# Design review: a nanobody against an endospore appendage protein

An aspartate on a strand of the target marks this site: in the starting model, a tryptophan, a tyrosine and an arginine from the binder all converge on it. Nearby strands present small hydrophobic side chains, bordered by glutamine and asparagine. The target is an endospore appendages core domain-containing protein from Bacillaceae, and the binder is a 117-residue nanobody.

Target sequence: MCGSKGNGCCCCPNAMIFQEELCGNFGDIDQVVWTAPAVNDYIQGTFEVFNAGPNPVAFAVQNGGPNFTVPAGNSQTISVNNPTVLGIVSTGSTGKWCITLYKRVFG

Starting binder: QWQLVESGGGLVQAGGSLRLSCTASGFTYRIAWMGWYRQTAGNEREWVAFILYGFASNYADSVKGRFTISRDNAKNTVYLQMNSLKPEDTAVYYCAAYTKEINRRSWGQGTPVTVSS

This is the structural model for those sequences.
Amino acid sequence: MCGSKGNGCCCCPNAMIFQEELCGNFGDIDQVVWTAPAVNDYIQGTFEVFNAGPNPVAFAVQNGGPNFTVPAGNSQTISVNNPTVLGIVSTGSTGKWCITLYKRVFG
Amino acid sequence: QWQLVESGGGLVQAGGSLRLSCTASGFTYRIAWMGWYRQTAGNEREWVAFILYGFASNYADSVKGRFTISRDNAKNTVYLQMNSLKPEDTAVYYCAAYTKEINRRSWGQGTPVTVSS
């Protein structure tokens, strides 16, 4: 695979993978909590939503797969290619969201 | 000046279908989040569904499999297709929108839906 560890001089330019982590807490919320600065900023991201309860929490990731509802006391994590937006709805619950993002930087 | 206008509500028999729509105007920003809520008399508004600008969406457990949310970004319009309606779905349905730049929800005036048994 081009772009992984080891410099493939014939097929891919040299690249570094930059990792970012972002977290935030939530209570009652029904909005976007994260937006990428540009459409193709990130190669991949891992999105985790933890629900401390007592009610279910719903979230969706733009360019993500199926929708997710997190039961009380549980976490749900998905990995998404080219993610751009995380939206969460929580009524009467508290919790935490965390995002790990990967972007290629060409030097 | 922003405005949200709902339409499509009405009376329908149990097992029937309705399609609600809501058009946003006066927004100069991309509307990253649009959603539907409903309210019965004497209760707080209940979230029903939301949809992001790029169409990722989610639903309350009570309507999963029966309701479908969609949006037309060129018209700033969100839709709620409600199938297999039950008397419990009777409520006033409200459209909501959120942009990061305004940092608060905007609400419509609501459209009543009555499902008779």

All structures and binding effects here are computed rather than measured. Numbering is sequential along each chain and follows no antibody scheme.

The aspartate is target Asp30, and its binder partners are Trp33, Tyr37 and Arg105. Binder Trp47, Phe50 and Leu52 cover a hydrophobic patch formed by target Ala58, Phe59, Ala60, Val85 and Val89, while binder residues 54 to 58, in the CDR2 loop, supply hydrogen bonds. Each mutant is built on the running best, initially the starting binder, and compared with it.

## 1. Trp33→Tyr

Binder Trp33, in CDR1, rests against target Asp30 and Gln31. Trp33→Tyr: a worse binder, by prediction. The mutant cannot be placed reliably on the target, so no contacts explain why one aromatic ring fails to replace another. The running best stands.

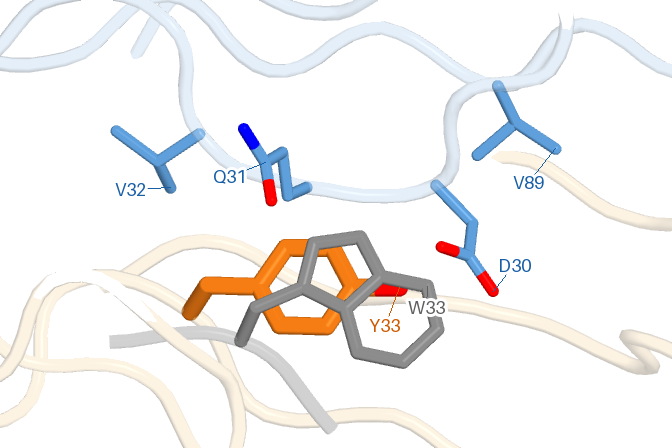
Trp33→Tyr, with the old side chain in gray, the new one in orange, and target Asp30, Gln31, Val32 and Val89 in blue. In every panel, a dashed line is a polar contact in that particular model; a bond that most other predictions lack is treated as absent in the text.

## 2. Trp33→Met, Ala56→Gly, Arg105→Pro

Binder Trp33 contacts target Asp30 and Gln31, Ala56 in CDR2 touches target Gln62, and Arg105 in CDR3 forms a salt bridge with target Asp30. With methionine, glycine and proline in their respective places, the binder is predicted to bind far worse, and all three are dropped. Its position on the target is uncertain. Proline removes a positive charge and restricts the backbone, a plausible cost, but no mutation is isolated here.

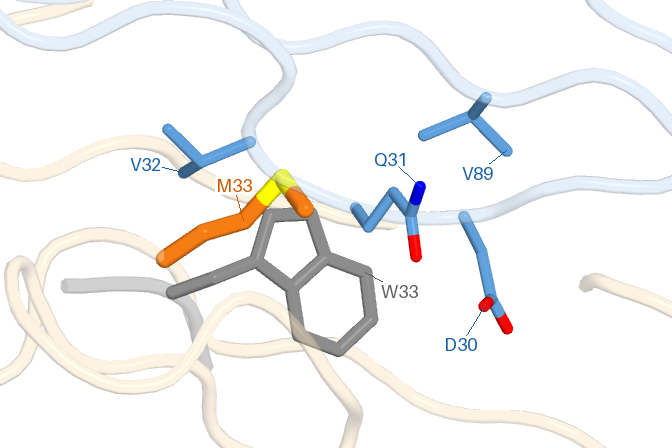
Trp33→Met beside target Asp30, Gln31, Val32 and Val89.

## 3. Phe55→Gly

Binder Phe55, in CDR2, hydrogen-bonds to target Gln62 through its backbone. The modelled complex with the binder bearing Phe55→Gly is likely tighter than with the running best. Gly55 keeps the same bond, which needs no side chain. Glycine may let the loop turn with less strain, though the contacts alone do not explain the gain. This mutant becomes the running best.

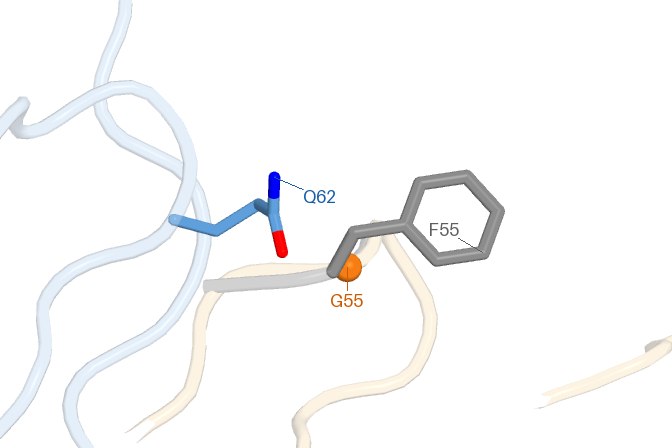
Phe55→Gly beside target Gln62.

## 4. Gly54→Asp

The neighbouring binder residue, Gly54, also makes a backbone hydrogen bond to target Gln62. Gly54→Asp is predicted to be an affinity-reducing change. Asp54 lies against target Gln62 and bonds to the backbone of target Asn63, and the backbone of binder Tyr53 gains a bond to Gln62. However, binder Gly55 and Ala56 lose their hold on that glutamine. The new arrangement seems to be a poor trade, and Gly54 stays.

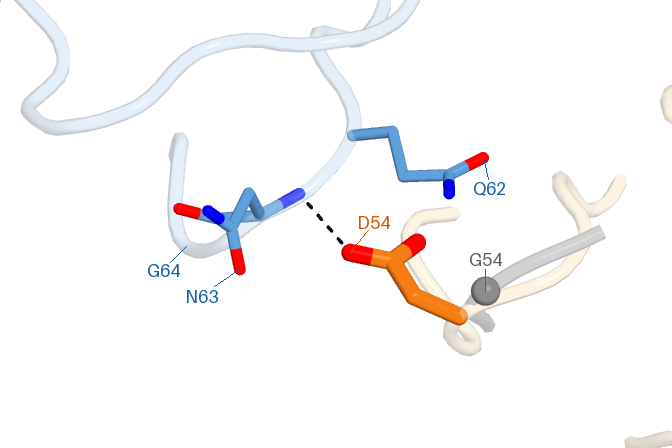
Gly54→Asp with target Gln62, Asn63 and Gly64.

## 5. Tyr98→Phe

Binder Tyr98, in CDR3, leans on target Gln31 and hydrogen-bonds to it. Tyr98→Phe is expected to leave the binder holding the target far less tightly, and is set aside. No dependable binding geometry emerges. Only the hydroxyl is removed, which suggests that it matters here, whether for that bond or for the polarity it gives the ring.

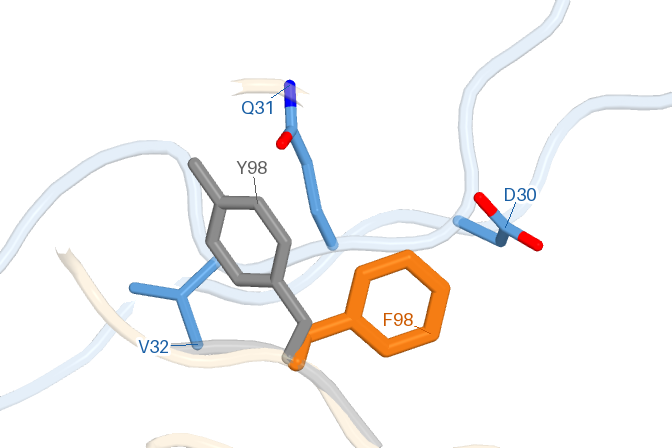
Tyr98→Phe laid onto the earlier design's pose, with target Asp30, Gln31 and Val32.

## 6. Asn58→Phe

Binder Asn58, in CDR2, touches target Ala58 and Asn67 and hydrogen-bonds to the backbone of target Phe59 and Phe68. For predicted binding, Asn58→Phe is very harmful, so Asn58 is retained. The complex is too uncertain to inspect. An amide can both donate and accept hydrogen bonds along a strand, whereas a phenyl ring cannot and is probably too bulky as well.

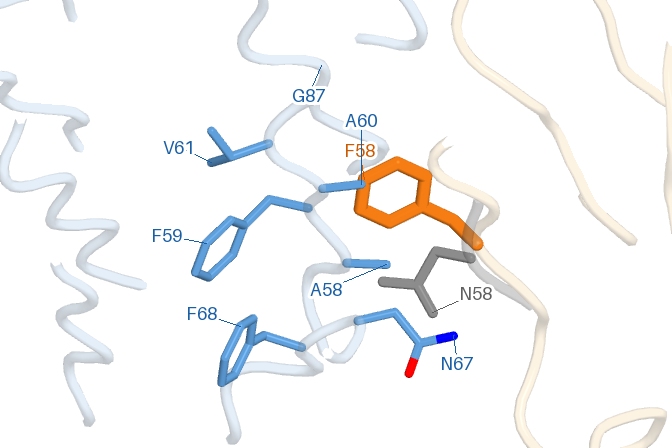
Asn58→Phe overlaid on the earlier design's pose, near target Ala58, Phe59, Asn67 and Phe68.

## 7. Phe50→Thr, Leu52→Asn, Ser57→Ala

In the running best's CDR2, Phe50 covers target Phe59, Ala60, Gly87 and Val89, and Leu52 meets target Ala60, Gln62 and Val85. The backbone of binder Ser57 bonds to target Asn67. The three mutations together: a far worse binder in the computation, and none is kept. The mutant finds no convincing placement. Smaller, polar residues at 50 and 52 would likely cover the hydrophobic patch poorly, though the individual effects cannot be separated.

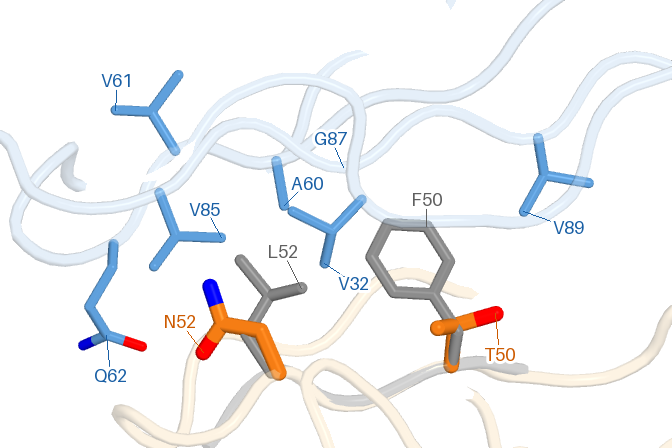
Phe50→Thr and Leu52→Asn laid onto the earlier design's pose, near target Ala60, Gln62, Val85, Gly87 and Val89.

## 8. Trp33→Asn

Binder Trp33 spans target Asp30, Gln31 and Val32 in the running best. With Trp33→Asn in place, the modelled binder plausibly binds the target better. Asn33 hydrogen-bonds to target Asp30, while binder Tyr98 loses its hydrogen bond to target Gln31, so that bond appears dispensable in this setting. Given the result for tyrosine at 33, the position may prefer something more compact than an aromatic ring. Asn33 joins Gly55 in the running best.

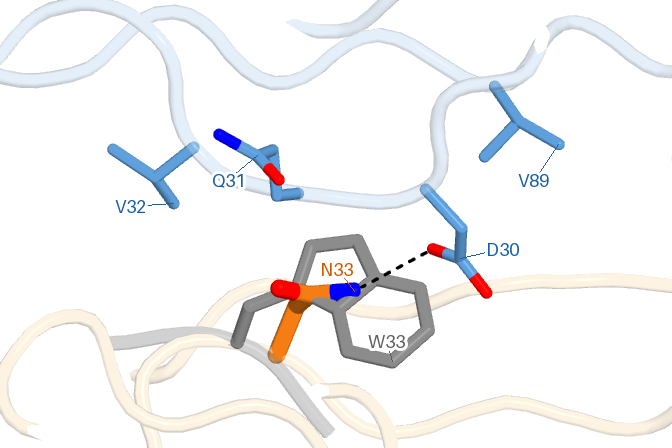
Trp33→Asn with target Asp30, Gln31, Val32 and Val89.

## 9. Gly54→His, Asn58→Trp, Arg105→Asn

Binder Gly54 bonds to target Gln62, Asn58 to the backbone of target Phe59 and Phe68, and Arg105 pairs with target Asp30. The complex bearing these three mutations is predicted to be far looser than with the running best, which stands. There is no trustworthy structure to read. Other replacements at 54 and 58 fare poorly alone, and asparagine cannot form a salt bridge, so any of the three could contribute.

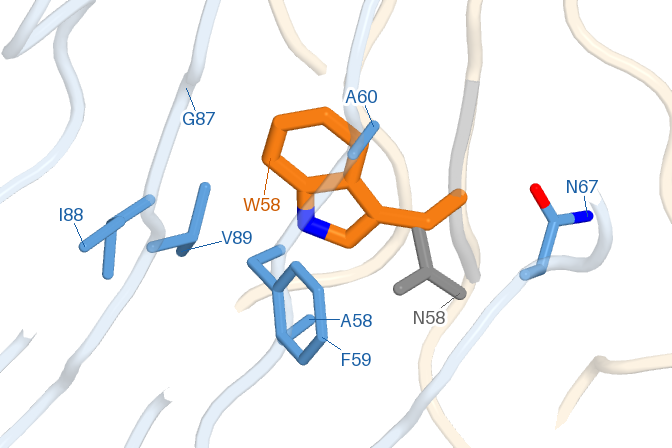
Asn58→Trp superimposed on the earlier design's pose, near target Ala58, Phe59, Ala60 and Asn67.

## 10. Tyr98→Gln

Binder Tyr98 now rests on target Gln31 without a hydrogen bond. Tyr98→Gln is computed to be a strongly affinity-reducing change and is discarded. How the mutant would sit on the target is unresolved. A flexible polar side chain apparently cannot stand in for the rigid phenol ring.

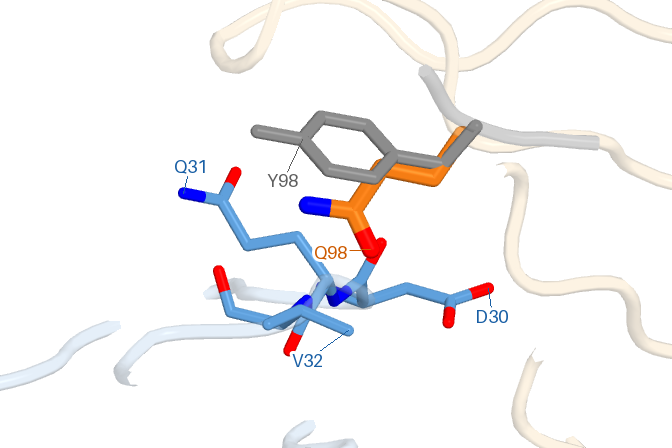
Tyr98→Gln laid onto the earlier design's pose, beside target Asp30, Gln31 and Val32.

## 11. Tyr98→Asn

A shorter amide replaces the same binder ring against target Gln31. By prediction, Tyr98→Asn probably leaves the binder attached far less tightly. Asn98 reaches the backbone of target Asp30 with a hydrogen bond, and binder Phe50 gains contact with target Ala58. These additions seem not to repay the lost packing against target Gln31, and Tyr98 stays.

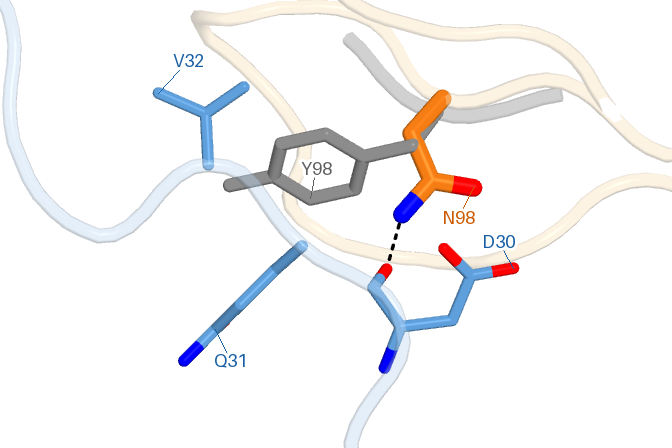
Tyr98→Asn with target Asp30, Gln31 and Val32.

## 12. Ala32→Glu, Gly54→Leu, Ala56→Gly

Binder Ala32, in CDR1, touches target Val32. Binder Gly54 and Ala56 both make backbone bonds to target Gln62, which Ala56 also lies against. For computed binding to the target, this combination is severely harmful, and it is not carried forward. No reliable complex results. A charge beside a valine or a reshaped CDR2 turn could be responsible, but this mutant cannot distinguish them.

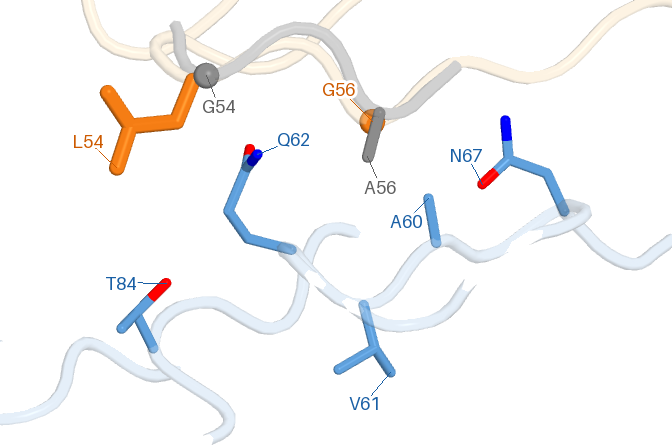
Ala56→Gly and Gly54→Leu near target Ala60, Val61, Gln62, Asn67 and Thr84.

## 13. Tyr98→Trp

Here a larger aromatic replaces binder Tyr98 at its contact with target Gln31. Tyr98→Trp: a much worse predicted binder, leaving the running best unchanged. Trp98 contacts target Asp30 and Gln31 and bonds to the Asp30 backbone. Meanwhile binder Asn33 loses its bond to that aspartate, and binder Phe50 loses touch with target Gly87. The bigger ring may fit only at the expense of other contacts.

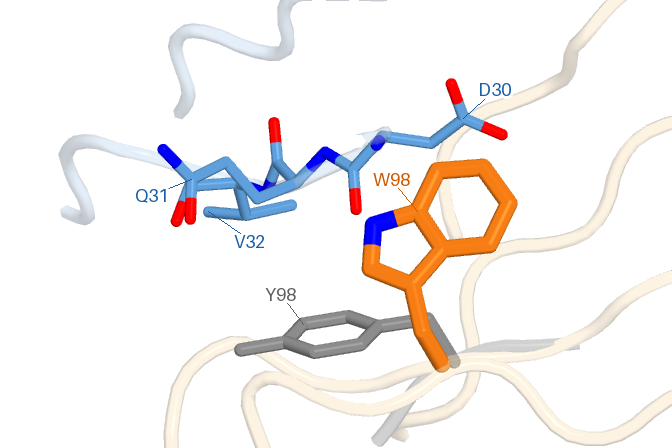
Tyr98→Trp beside target Asp30, Gln31 and Val32.

## 14. Phe50→Tyr

Binder Phe50 lies over target Phe59, Ala60, Gly87 and Val89. With Phe50→Tyr in place, the binder is expected to bind far worse, so phenylalanine remains. The binding geometry is left in doubt. A reasonable inference is that this close, nonpolar contact offers the added hydroxyl neither room nor a partner.

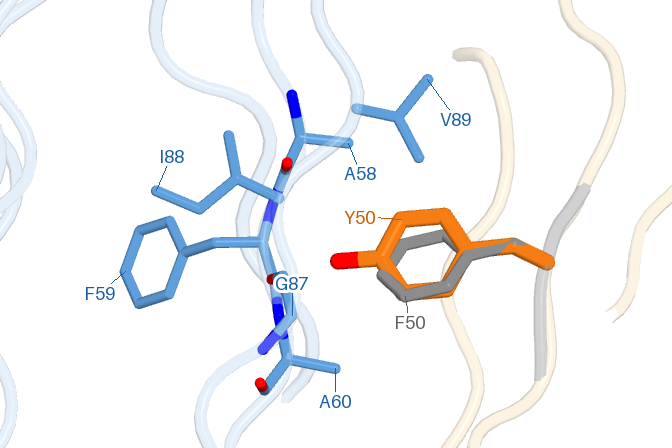
Phe50→Tyr overlaid on the earlier design's pose, near target Phe59, Ala60, Gly87 and Val89.

## 15. Tyr98→Leu

Leucine offers a branched hydrophobic side chain where binder Tyr98 meets target Gln31. The modelled complex bearing Tyr98→Leu is likely much looser than with the running best, and the mutation is dropped. Its contacts cannot be assigned with confidence. Taken with the other replacements, this suggests that the position needs tyrosine's particular combination of ring size and polar tip.

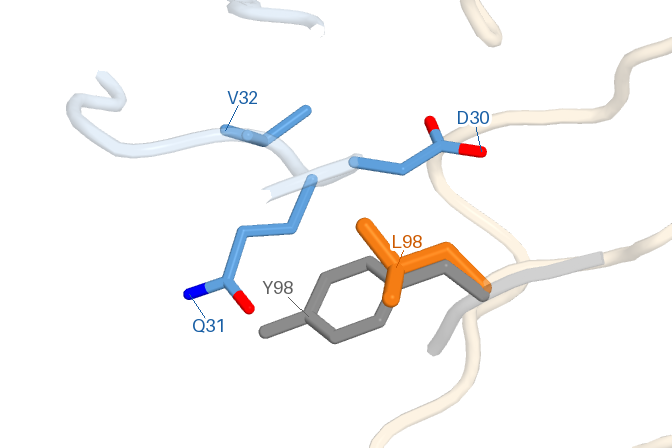
Tyr98→Leu laid onto the earlier design's pose, with target Asp30, Gln31 and Val32.

## 16. Asn33→Leu, Ser57→Thr, Asn103→Asp

Binder Asn33 bonds to target Asp30. In the running best, Ser57 only grazes target Ala60 and Asn67, and Asn103 in CDR3 just brushes target Gln31. Together, the three mutations are predicted to enhance affinity, and all are kept.

Leu33 gives up the hydrogen bond and settles against target Val32 and Val89, a natural match for an aliphatic side chain. Thr57 makes a backbone bond to target Asn67, and Asp103 has only glancing contact with target Ile29. Elsewhere in the binder, Arg105 gains a salt bridge with target Asp28, Tyr98 reaches target Val32, and Phe50 exchanges target Gly87 for Ala58. Better hydrophobic packing and charge pairing may both help, but no single mutation can take the credit.

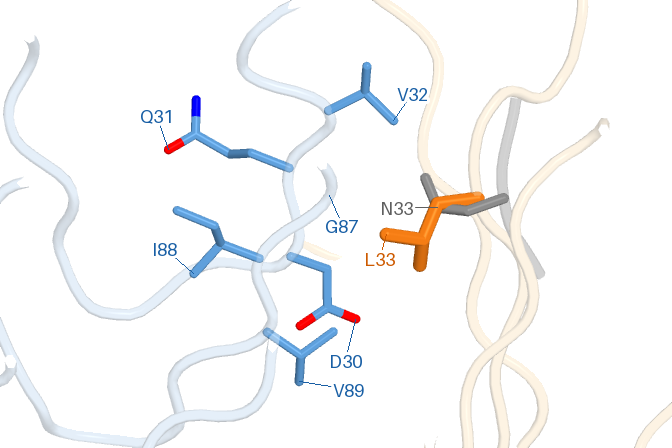
Asn33→Leu near target Asp30, Gln31, Val32 and Val89.

## The overall best design

Mutant 16 ranks highest in the series and is predicted to bind far better than the start, with a confidently modelled interface. It differs from the starting binder by Trp33→Leu, Phe55→Gly, Ser57→Thr and Asn103→Asp.

Final binder: QWQLVESGGGLVQAGGSLRLSCTASGFTYRIALMGWYRQTAGNEREWVAFILYGGATNYADSVKGRFTISRDNAKNTVYLQMNSLKPEDTAVYYCAAYTKEIDRRSWGQGTPVTVSS

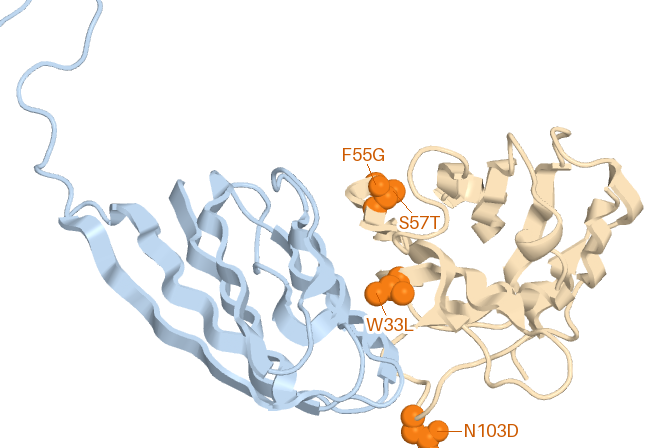
The whole final complex, with the target in pale blue, the binder in pale orange and the side chains that differ from the start as orange spheres.

## What this target wants from a binder

Around target Asp30, the predictions favor designs with a hydrogen bond from binder Tyr37 and a positive charge at binder 105, where arginine also reaches target Asp28. Neither position is tested alone. Binder 98 favors tyrosine against target Gln31 and Val32: Phe, Gln, Asn, Trp and Leu all sharply reduce predicted binding. At binder 33, a compact, non-aromatic residue does best, either asparagine bonding to target Asp30 or, with its companion mutations, leucine against the target's valines.

Over the hydrophobic patch, the favored designs keep binder Trp47, Phe50 and Leu52, and even an added hydroxyl at 50 is costly. Beside target Gln62, they use the small binder residues Gly54, Gly55 and Ala56, which bond through their backbones. Binder Thr57 bonds to target Asn67 in the same way, while the amide of binder Asn58 engages the target's backbone.

The predictions argue against large aromatics at binder 58, added side chains at 54, polar groups on the hydrophobic patch, and new hydrogen bonds that come at the cost of established contacts, as with Asp54 and Trp98 in the binder.